# Reshaping a minibinder for 7,8-dihydroneopterin aldolase

The starting design is a helical minibinder of 89 residues that lies against bacterial 7,8-dihydroneopterin aldolase, an enzyme of folate biosynthesis. Every structure here is computed, and every verdict on binding comes from prediction rather than measurement.

Target sequence: MGIIKLKNMQFYGYHGVYDHEKELGSPFEVDVEITRSFSKAASSDDVNQTVNYDTIFKLVDEIVSNTKYNLIETLADKIAGKVLDGYEIDKVVVRVRKPKVQINGILDTVEVEMEKIKPK

Starting binder sequence: DEELRELRELFGKYNPEFPEEAVEKLEEAREELKENPFDDELVLRLKRELHSMFERFKKENPDIDKRIVGRMMYLFFREFFDIVQEVRQ

Modelled complex:
């Protein structure tokens, strides 16, 4: 088993519970980690035996950029579900980061992590 | 600054004067935030003003690829939020 990591994918999206978040948007950062066997890809050195990272980036972009959810938990859940269902993988981990500007203190970002495991 | 360099290159392809206007507005926001770094209403007002400037840019350049616009907005507003965090430290 091996892990493929797409780190710090950067998008502009309109997720949030407040009207100004839905109107003005925010920068979002996403990590995706995929667990699967590498044995066929490694033994064959064949690009067709591995996961196409460019299509995963585009899928995540489409979700983040073209939906409006209230919660980043929901956004992370939808990304994780789409990746798990769309690729031959055993597990996906998704992390979504959103900058926090409405706090009673000092905080750089809020990050949600969602894990999904394929049952079979 | 690397994010600002990419931002300047992207904007400059469509409007040579906009990169300097955008950077000037970010520096003006920095100076206002320094005076009231924890004023959340100020942060929101500045975000709205910057977003309005960006909407004007988009109207003047209707043929820009949506993905390029998204990259521009990420870079610009990522820089804005970095400024907010910086003045609060």
């Amino acid at each position: 088993m091996g892990i493929i990591k797409l780190k710090n994918m950067q998008f502009y999206g309109y997720h949030g519970v407040y009207d100004h978040e839905k109107e003005l948007g925010s920068p979002f950062e996403v990590d995706v980690e995929i667990t699967r066997s590498f044995s066929k890809a490694a033994s064959s050195d064949d690009v067709n035996q591995t996961v196409n990272y460019d299509t995963i980036f585009k899928l995540v972009d489409e979700i983040v950029s073209n939906t409006k959810y209230n919660l980043i938990e929901t956004l992370a859940d939808k990304i994780a579900g789409k990746v798990l269902d769309g690729y031959e993988i055993d597990k996906v981990v998704v992390r979504v980061r959103k900058p926090k500007v409405q706090i009673n203190g000092i905080l750089d970002t809020v990050e949600v992590e969602m894990e999904k495991i394929k049952p079979k | 600054d690397e994010e600002l360099r990419e931002l300047r290159e992207l904007f400059g392809k469509y409007n040579p004067e906009f990169p300097e206007e955008a950077v000037e507005k970010l520096e003006e926001a920095r100076e206002e935030l320094k005076e009231n770094p924890f004023d959340d209403e100020l942060v929101l007002r500045l975000k709205r003003e910057l977003h309005s400037m960006f909407e004007r840019f988009k109207k003047e350049n209707p043929d820009i690829d949506k993905r390029i616009v998204g990259r521009m907005m990420y870079l610009f507003f990522r820089e804005f939020f970095d400024i907010v965090q910086e003045v609060r430290q």

The binder's third helix runs past target H20, E23 and L24, while its fourth crosses the strands carrying target Q10, Y12, P27, E29 and P99. Both also reach a target loop running from V101 to D108. Each candidate below is compared with the parent sequence, the best design up to that point.

## P19L/K59A/F77Y

Binder P19 and K59 have no lasting contact with the target, while F77, in the fourth helix, rests against target Y12. Replacing all three is predicted to weaken binding.

Y77 still meets Y12, and binder H51 shifts its hydrogen bond from the backbone of target L24 to that of E23. The tyrosine is a natural suspect, as the only replacement at the interface, but this candidate cannot separate the three.

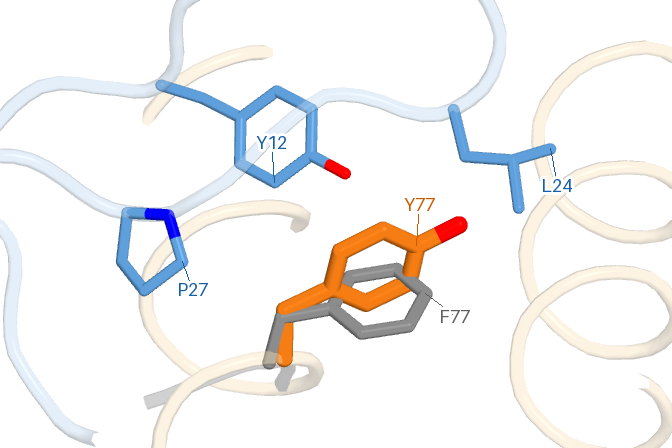
F77Y beside target Y12, L24 and P27, with the old side chain in gray, the new one in orange and target residues in blue. Each close-up shows one of several predicted models, with close polar atoms joined by dashes; only those that persist from model to model count as bonds in the text.

## F18L/F77Y/Q85D

The same tyrosine now comes with replacements at binder F18, which is off the interface, and Q85, which lies against target D108. The result is a poorer predicted binder.

Y77 touches target Y12 and P27, but D85 only grazes D108, perhaps because two acids repel. Binder K47 and H51 also lose their hydrogen bonds to target S26 and the L24 backbone, respectively.

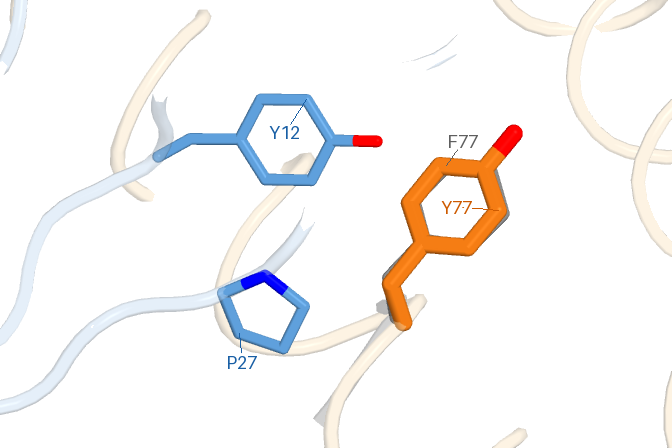
F77Y with target Y12 and P27.

## F77Y

Here the only change is a hydroxyl added to the binder ring that leans on target Y12. Predicted binding is reduced.

Y77 reaches both Y12 and P27, yet its hydroxyl finds no hydrogen-bond partner on the target. The same K47 and H51 bonds disappear, and binder R67 ends up near the like charge of target K58. Plausibly, a polar tip fits this nonpolar patch badly and nudges the whole interface.

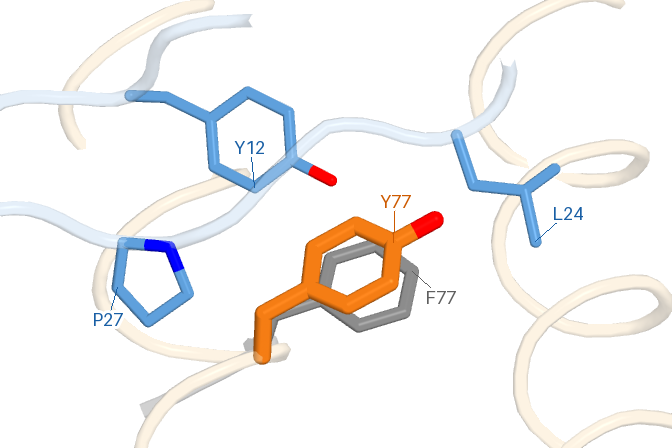
F77Y among target Y12, L24 and P27.

## R71M/F77Y/Q85D

Binder R71 hydrogen-bonds to target Q10, while F77 and Q85 contact target Y12 and D108. Together, their replacements are predicted to be damaging.

M71 lets go of Q10, and Y77 again meets Y12 and P27. D85 forms a salt bridge with target K100 and binder H51 bonds to target Y14, but the earlier K47 and H51 bonds vanish, as does binder F81's contact with target P99. The new polar pairs apparently cannot make up for the rest.

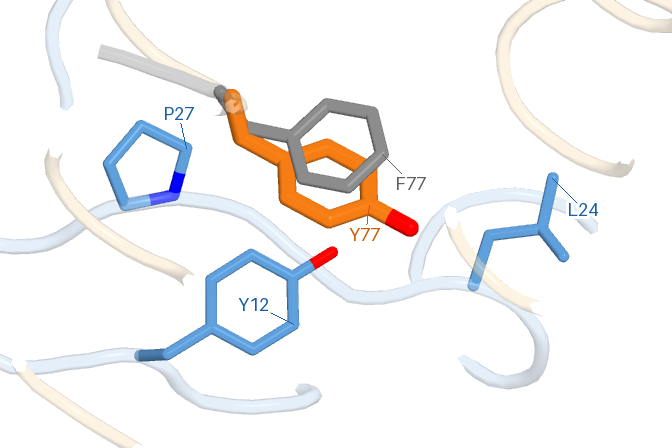
Target Y12, L24 and P27 around F77Y.

## R67H/R78M/F81Y

In the fourth helix, R67 brushes target D61, R78 forms a salt bridge with target E29, and F81 covers target P27, P99 and V101. Predicted binding is essentially unchanged by this set.

The contacts change considerably, though. H67 hydrogen-bonds to target D61, M78 lies along P27, P99 and K100, and Y81 touches P27, K100 and Q102. Binder D82 also pairs with target K100. These gains may offset the lost E29 salt bridge.

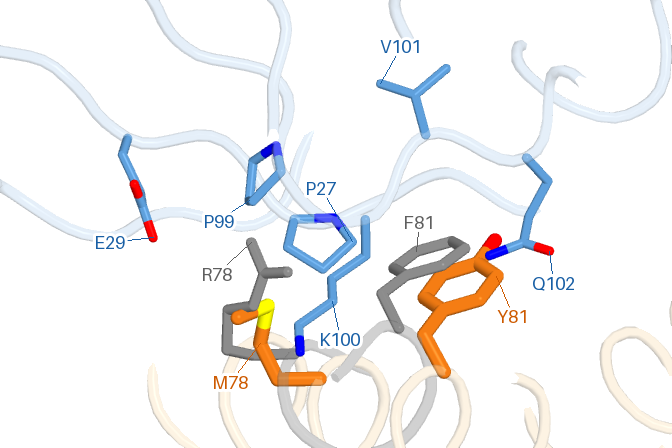
F81Y and R78M with target P27, E29, P99, K100, V101 and Q102.

## F18L

Binder F18 sits in the second helix, clear of the target. Leucine here is predicted to be harmless.

L18 makes no contact either. This suggests that the earlier F18L/F77Y/Q85D setback came from its interface replacements.

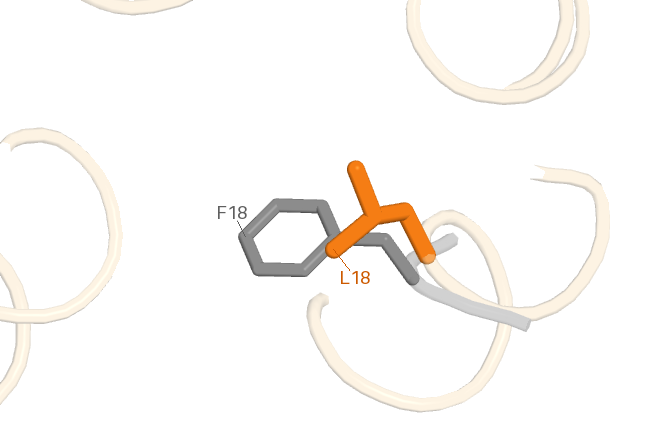
F18L, with no target residue near enough to draw.

## Y74E/F77W/Q89M

Binder Y74 nestles against target Q10, F11, P27 and E29 and hydrogen-bonds to E29. F77 touches target Y12, and Q89 is free at the chain's end. This candidate is a far poorer predicted binder.

Its placement is too uncertain for new contacts to be described. Glutamate would remove a broad aromatic surface and put a negative charge beside target E29, while tryptophan could crowd Y12. Either might be responsible.

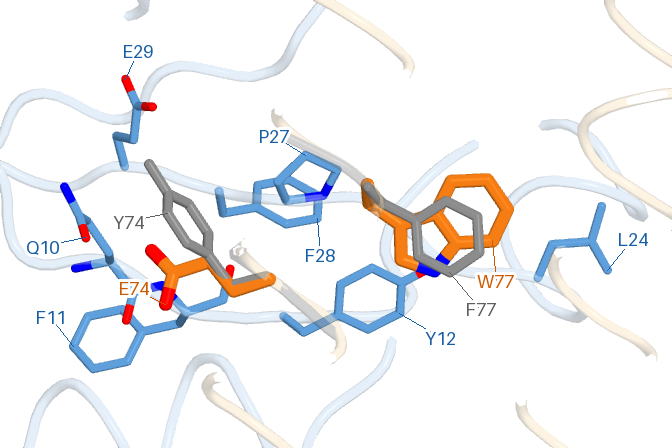
Y74E and F77W, laid onto the parent's pose, with target Q10, F11, Y12, L24, P27, F28 and E29.

## D39S

Binder D39 lies in the loop before the third helix and does not engage the target. Serine is predicted to be tolerated.

S39 also stays off the target, so the interface seems not to need a charge here.

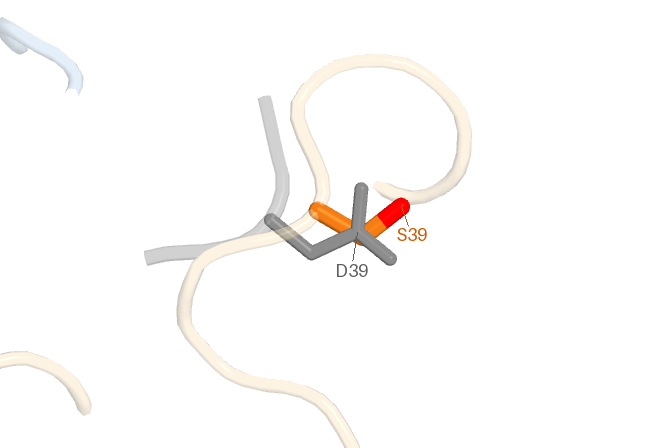
D39S, with no target residue in drawing range.

## K59A

This replacement trims a third-helix lysine that has no target partner. Predicted binding stays about the same.

A59 is likewise out of contact, making it an unlikely cause of the P19L/K59A/F77Y result.

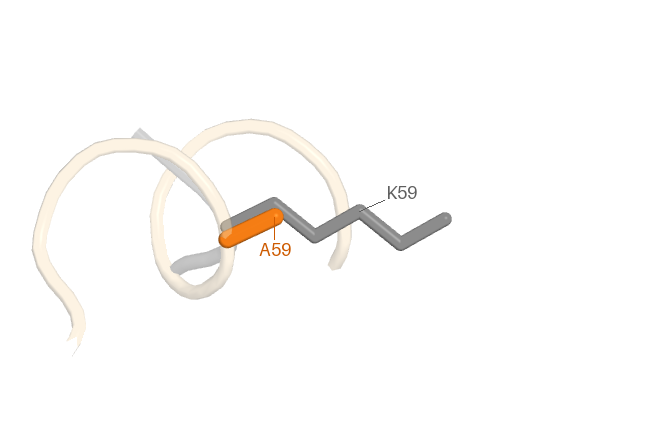
K59A, without any target residue close enough to show.

## R71Q

Binder R71, the hydrogen-bond partner of target Q10, becomes a shorter, neutral glutamine. The change is predicted to be harmless.

Q71 loses the bond, and other contacts reshuffle: binder H51 bonds to target Y14, D82 pairs with target K100, and F81 slides from P99 and V101 to K100. The Q10 bond appears dispensable, or at least easily compensated.

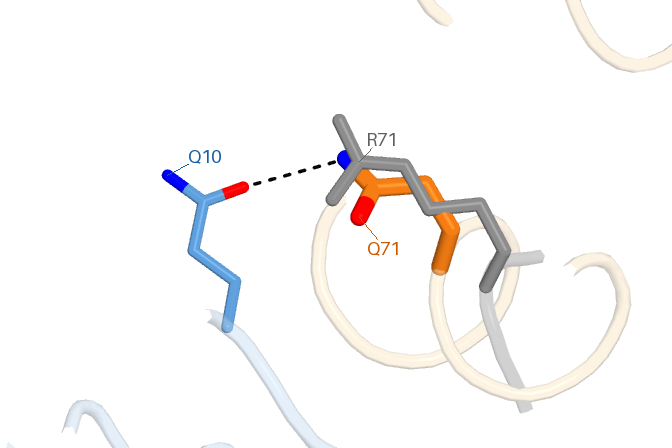
R71Q next to target Q10.

## F76L

Binder F76 belongs to the fourth helix but makes no sustained target contact. Leucine is predicted to strengthen binding, and this candidate becomes the parent sequence.

L76 does not touch the target either, and binder H51 loses its bond to the target L24 backbone, so the contacts do not explain the gain. A smaller side chain might let the binder's helices settle differently.

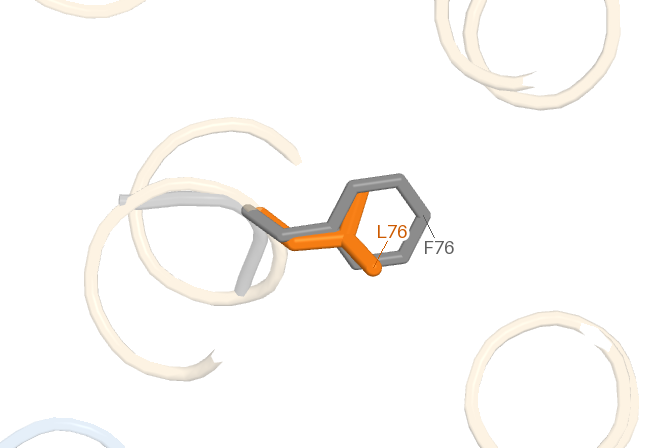
F76L, with no target residue near enough to appear.

## F77Y with L76 in place

In the new parent sequence, binder F77 touches both target Y12 and P27. Tyrosine is predicted to be harmful here too.

Y77 keeps only Y12, although binder F38 gains contact with target I106 and R78 with target P99. With the same outcome in both backgrounds, the hydroxyl itself looks like the problem.

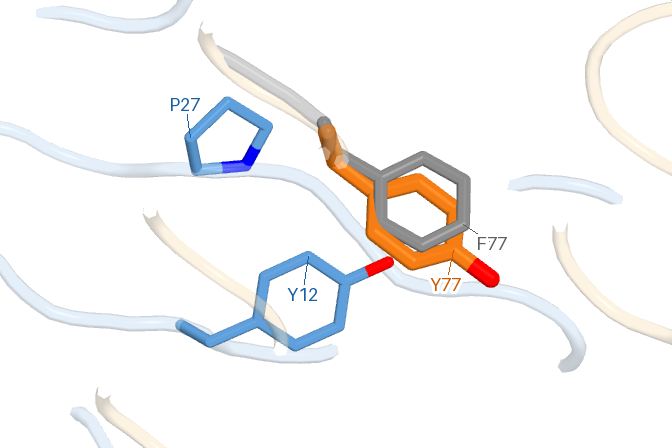
F77Y alongside target Y12 and P27.

## L44H/R71S/R88P

Binder L44 rests on target H20, R71 bonds to target Q10, and R88 bonds to the backbone of target V101. Replacing them is predicted to weaken binding sharply.

H44 keeps touching H20 and adds a hydrogen bond, but S71 and P88 leave the target. Binder V43 loses target V101, and R78 loses its salt bridge with target E29. Since R71Q gave up Q10 harmlessly, suspicion falls more on the polar residue at 44 or on the proline, which cannot donate a hydrogen bond and may distort the helix end.

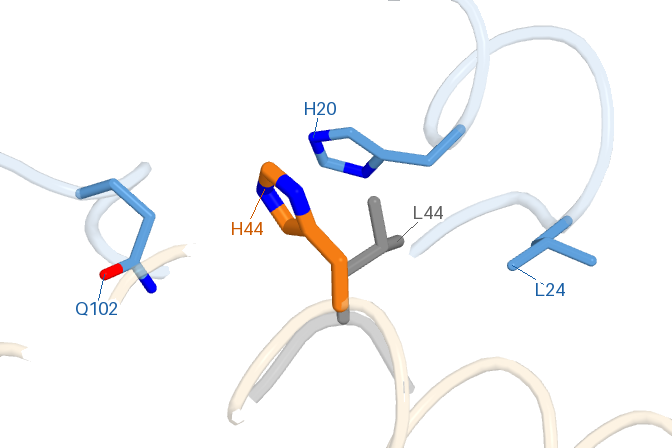
L44H with target H20, L24 and Q102.

## D40L/R48Q/F81I

In this parent sequence, binder D40 touches target Q102, R48 touches target L24, and F81 spans target P27, P99 and V101. The combination is predicted to be advantageous, and it is carried forward with F76L.

L40 lies against target Q102 and I103 and hydrogen-bonds to Q102 through backbone. Q48 and I81 keep their predecessors' partners. Binder F38, R78 and V84 gain contact with target I106, P99 and V101, respectively, while V43 and Q85 loosen from V101 and D108. Nonpolar side chains may fit this largely hydrophobic loop more snugly, though no single replacement can claim the credit.

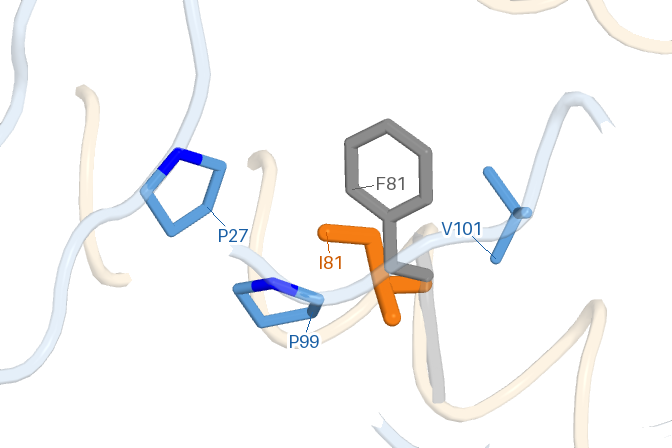
F81I against target P27, P99 and V101.

## E41K

This replacement reverses the charge of binder E41, which only skims target Q102. Predicted binding is about level with that of the parent sequence.

K41 makes no regular target contact, so charge probably matters little at this edge.

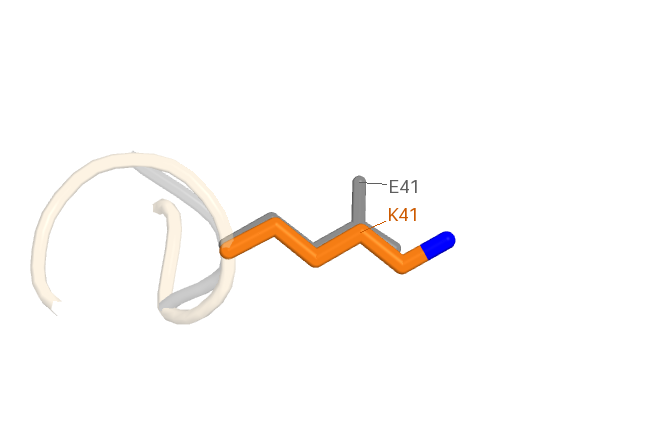
E41K, with no target residue close enough to include.

## L40I/L44F/F77D

Binder L40 holds target Q102 and I103, L44 meets target H20, and F77 covers target Y12 and P27. With all three replaced, predicted binding is reduced.

I40 extends to target N104 but loses the backbone hydrogen bond, while F44 and D77 keep the old partners. A charged group on the nonpolar patch at 77 is a likely cost, in line with the tyrosine results, but the other replacements may contribute.

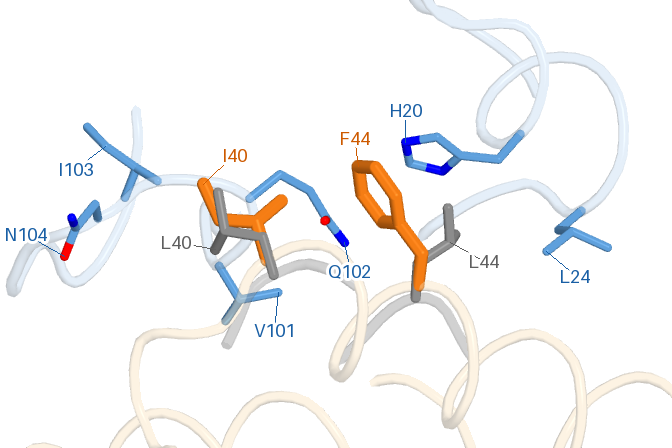
L40I and L44F with target H20, L24, V101, Q102, I103 and N104.

## L40V/V43F/M73P

Binder L40 grips target Q102 and I103, V43 lightly touches target V101 and Q102, and M73 lies on target Y12. This set is predicted to be severely damaging.

V40 retains only I103, F43 reaches V101, and P73 still meets Y12. Binder R88 trades its bonds to the target V101 and I103 backbone for one to Q102, and F38 loses target N104. Proline may disrupt the fourth helix, and the shorter valine may weaken the hold on the loop.

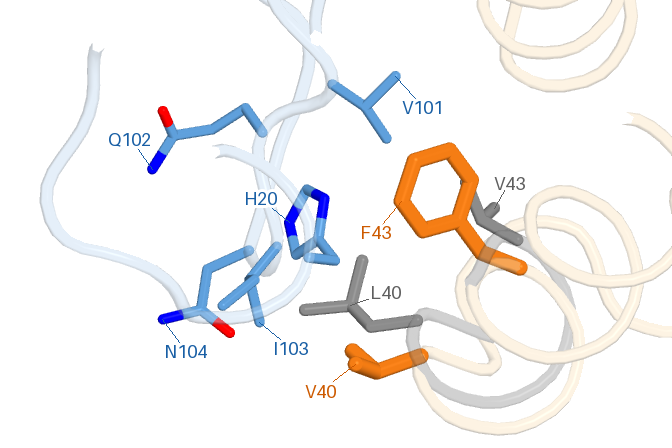
L40V and V43F with target H20, V101, Q102, I103 and N104.

## K47F

Binder K47 lies along target L24 and hydrogen-bonds to the backbone of G25. Phenylalanine is predicted to be tolerated, with no clear gain, so the parent sequence stays.

F47 keeps the L24 contact without the bond. Binder V43 regains target V101 and H51 bonds to the L24 backbone again, while Q48 leaves L24. Covering L24 may matter more here than the lysine's charge.

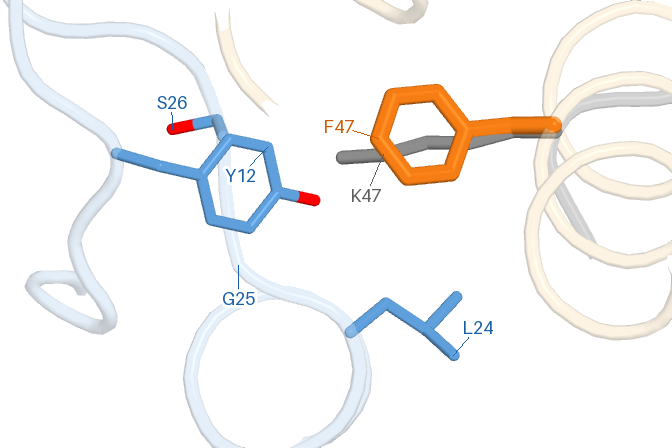
K47F among target Y12, L24, G25 and S26.

## The resulting design

The best design carries D40L/R48Q/F76L/F81I. It is a far better predicted binder than the start, and its interface is modelled with confidence.

Final binder sequence: DEELRELRELFGKYNPEFPEEAVEKLEEAREELKENPFDLELVLRLKQELHSMFERFKKENPDIDKRIVGRMMYLLFREFIDIVQEVRQ

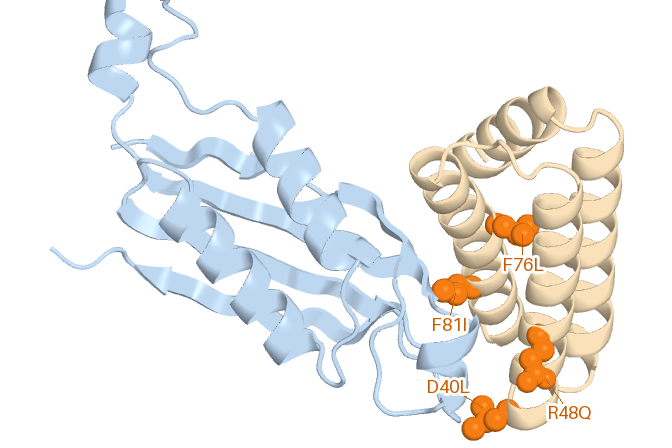
The final complex, with the target in pale blue, the binder in pale orange and side chains that differ from the start as orange spheres.

## What this target wants

On the target's strands, the predictions favor an aromatic and nonpolar face. Binder Y74 covers target Q10, F11, P27 and E29 and bonds to E29, with R78 adding a salt bridge, while M73 and F77 meet target Y12. Phenylalanine at 77 has the clearest support: tyrosine alone reduces predicted binding, and the candidates with tryptophan or aspartate also fare worse.

Along the target loop, the favored design places hydrophobic F38, L40, I81 and V84, with R88 bonding to the backbone of target V101 and I103. The support for L40 and I81 is shared with Q48, whereas leucine at 76 helps by itself without touching the target. On the target's helix, binder L44 covers H20, and K47, Q48 and H51 surround L24.

The predictions leave room at binder positions 18, 39, 41, 47, 59 and 71. They argue against polar groups at 77 and, less directly, against an acid at 74 or proline in the fourth helix. Overall, they favor well-fitted nonpolar surfaces over extra hydrogen bonds at the edges.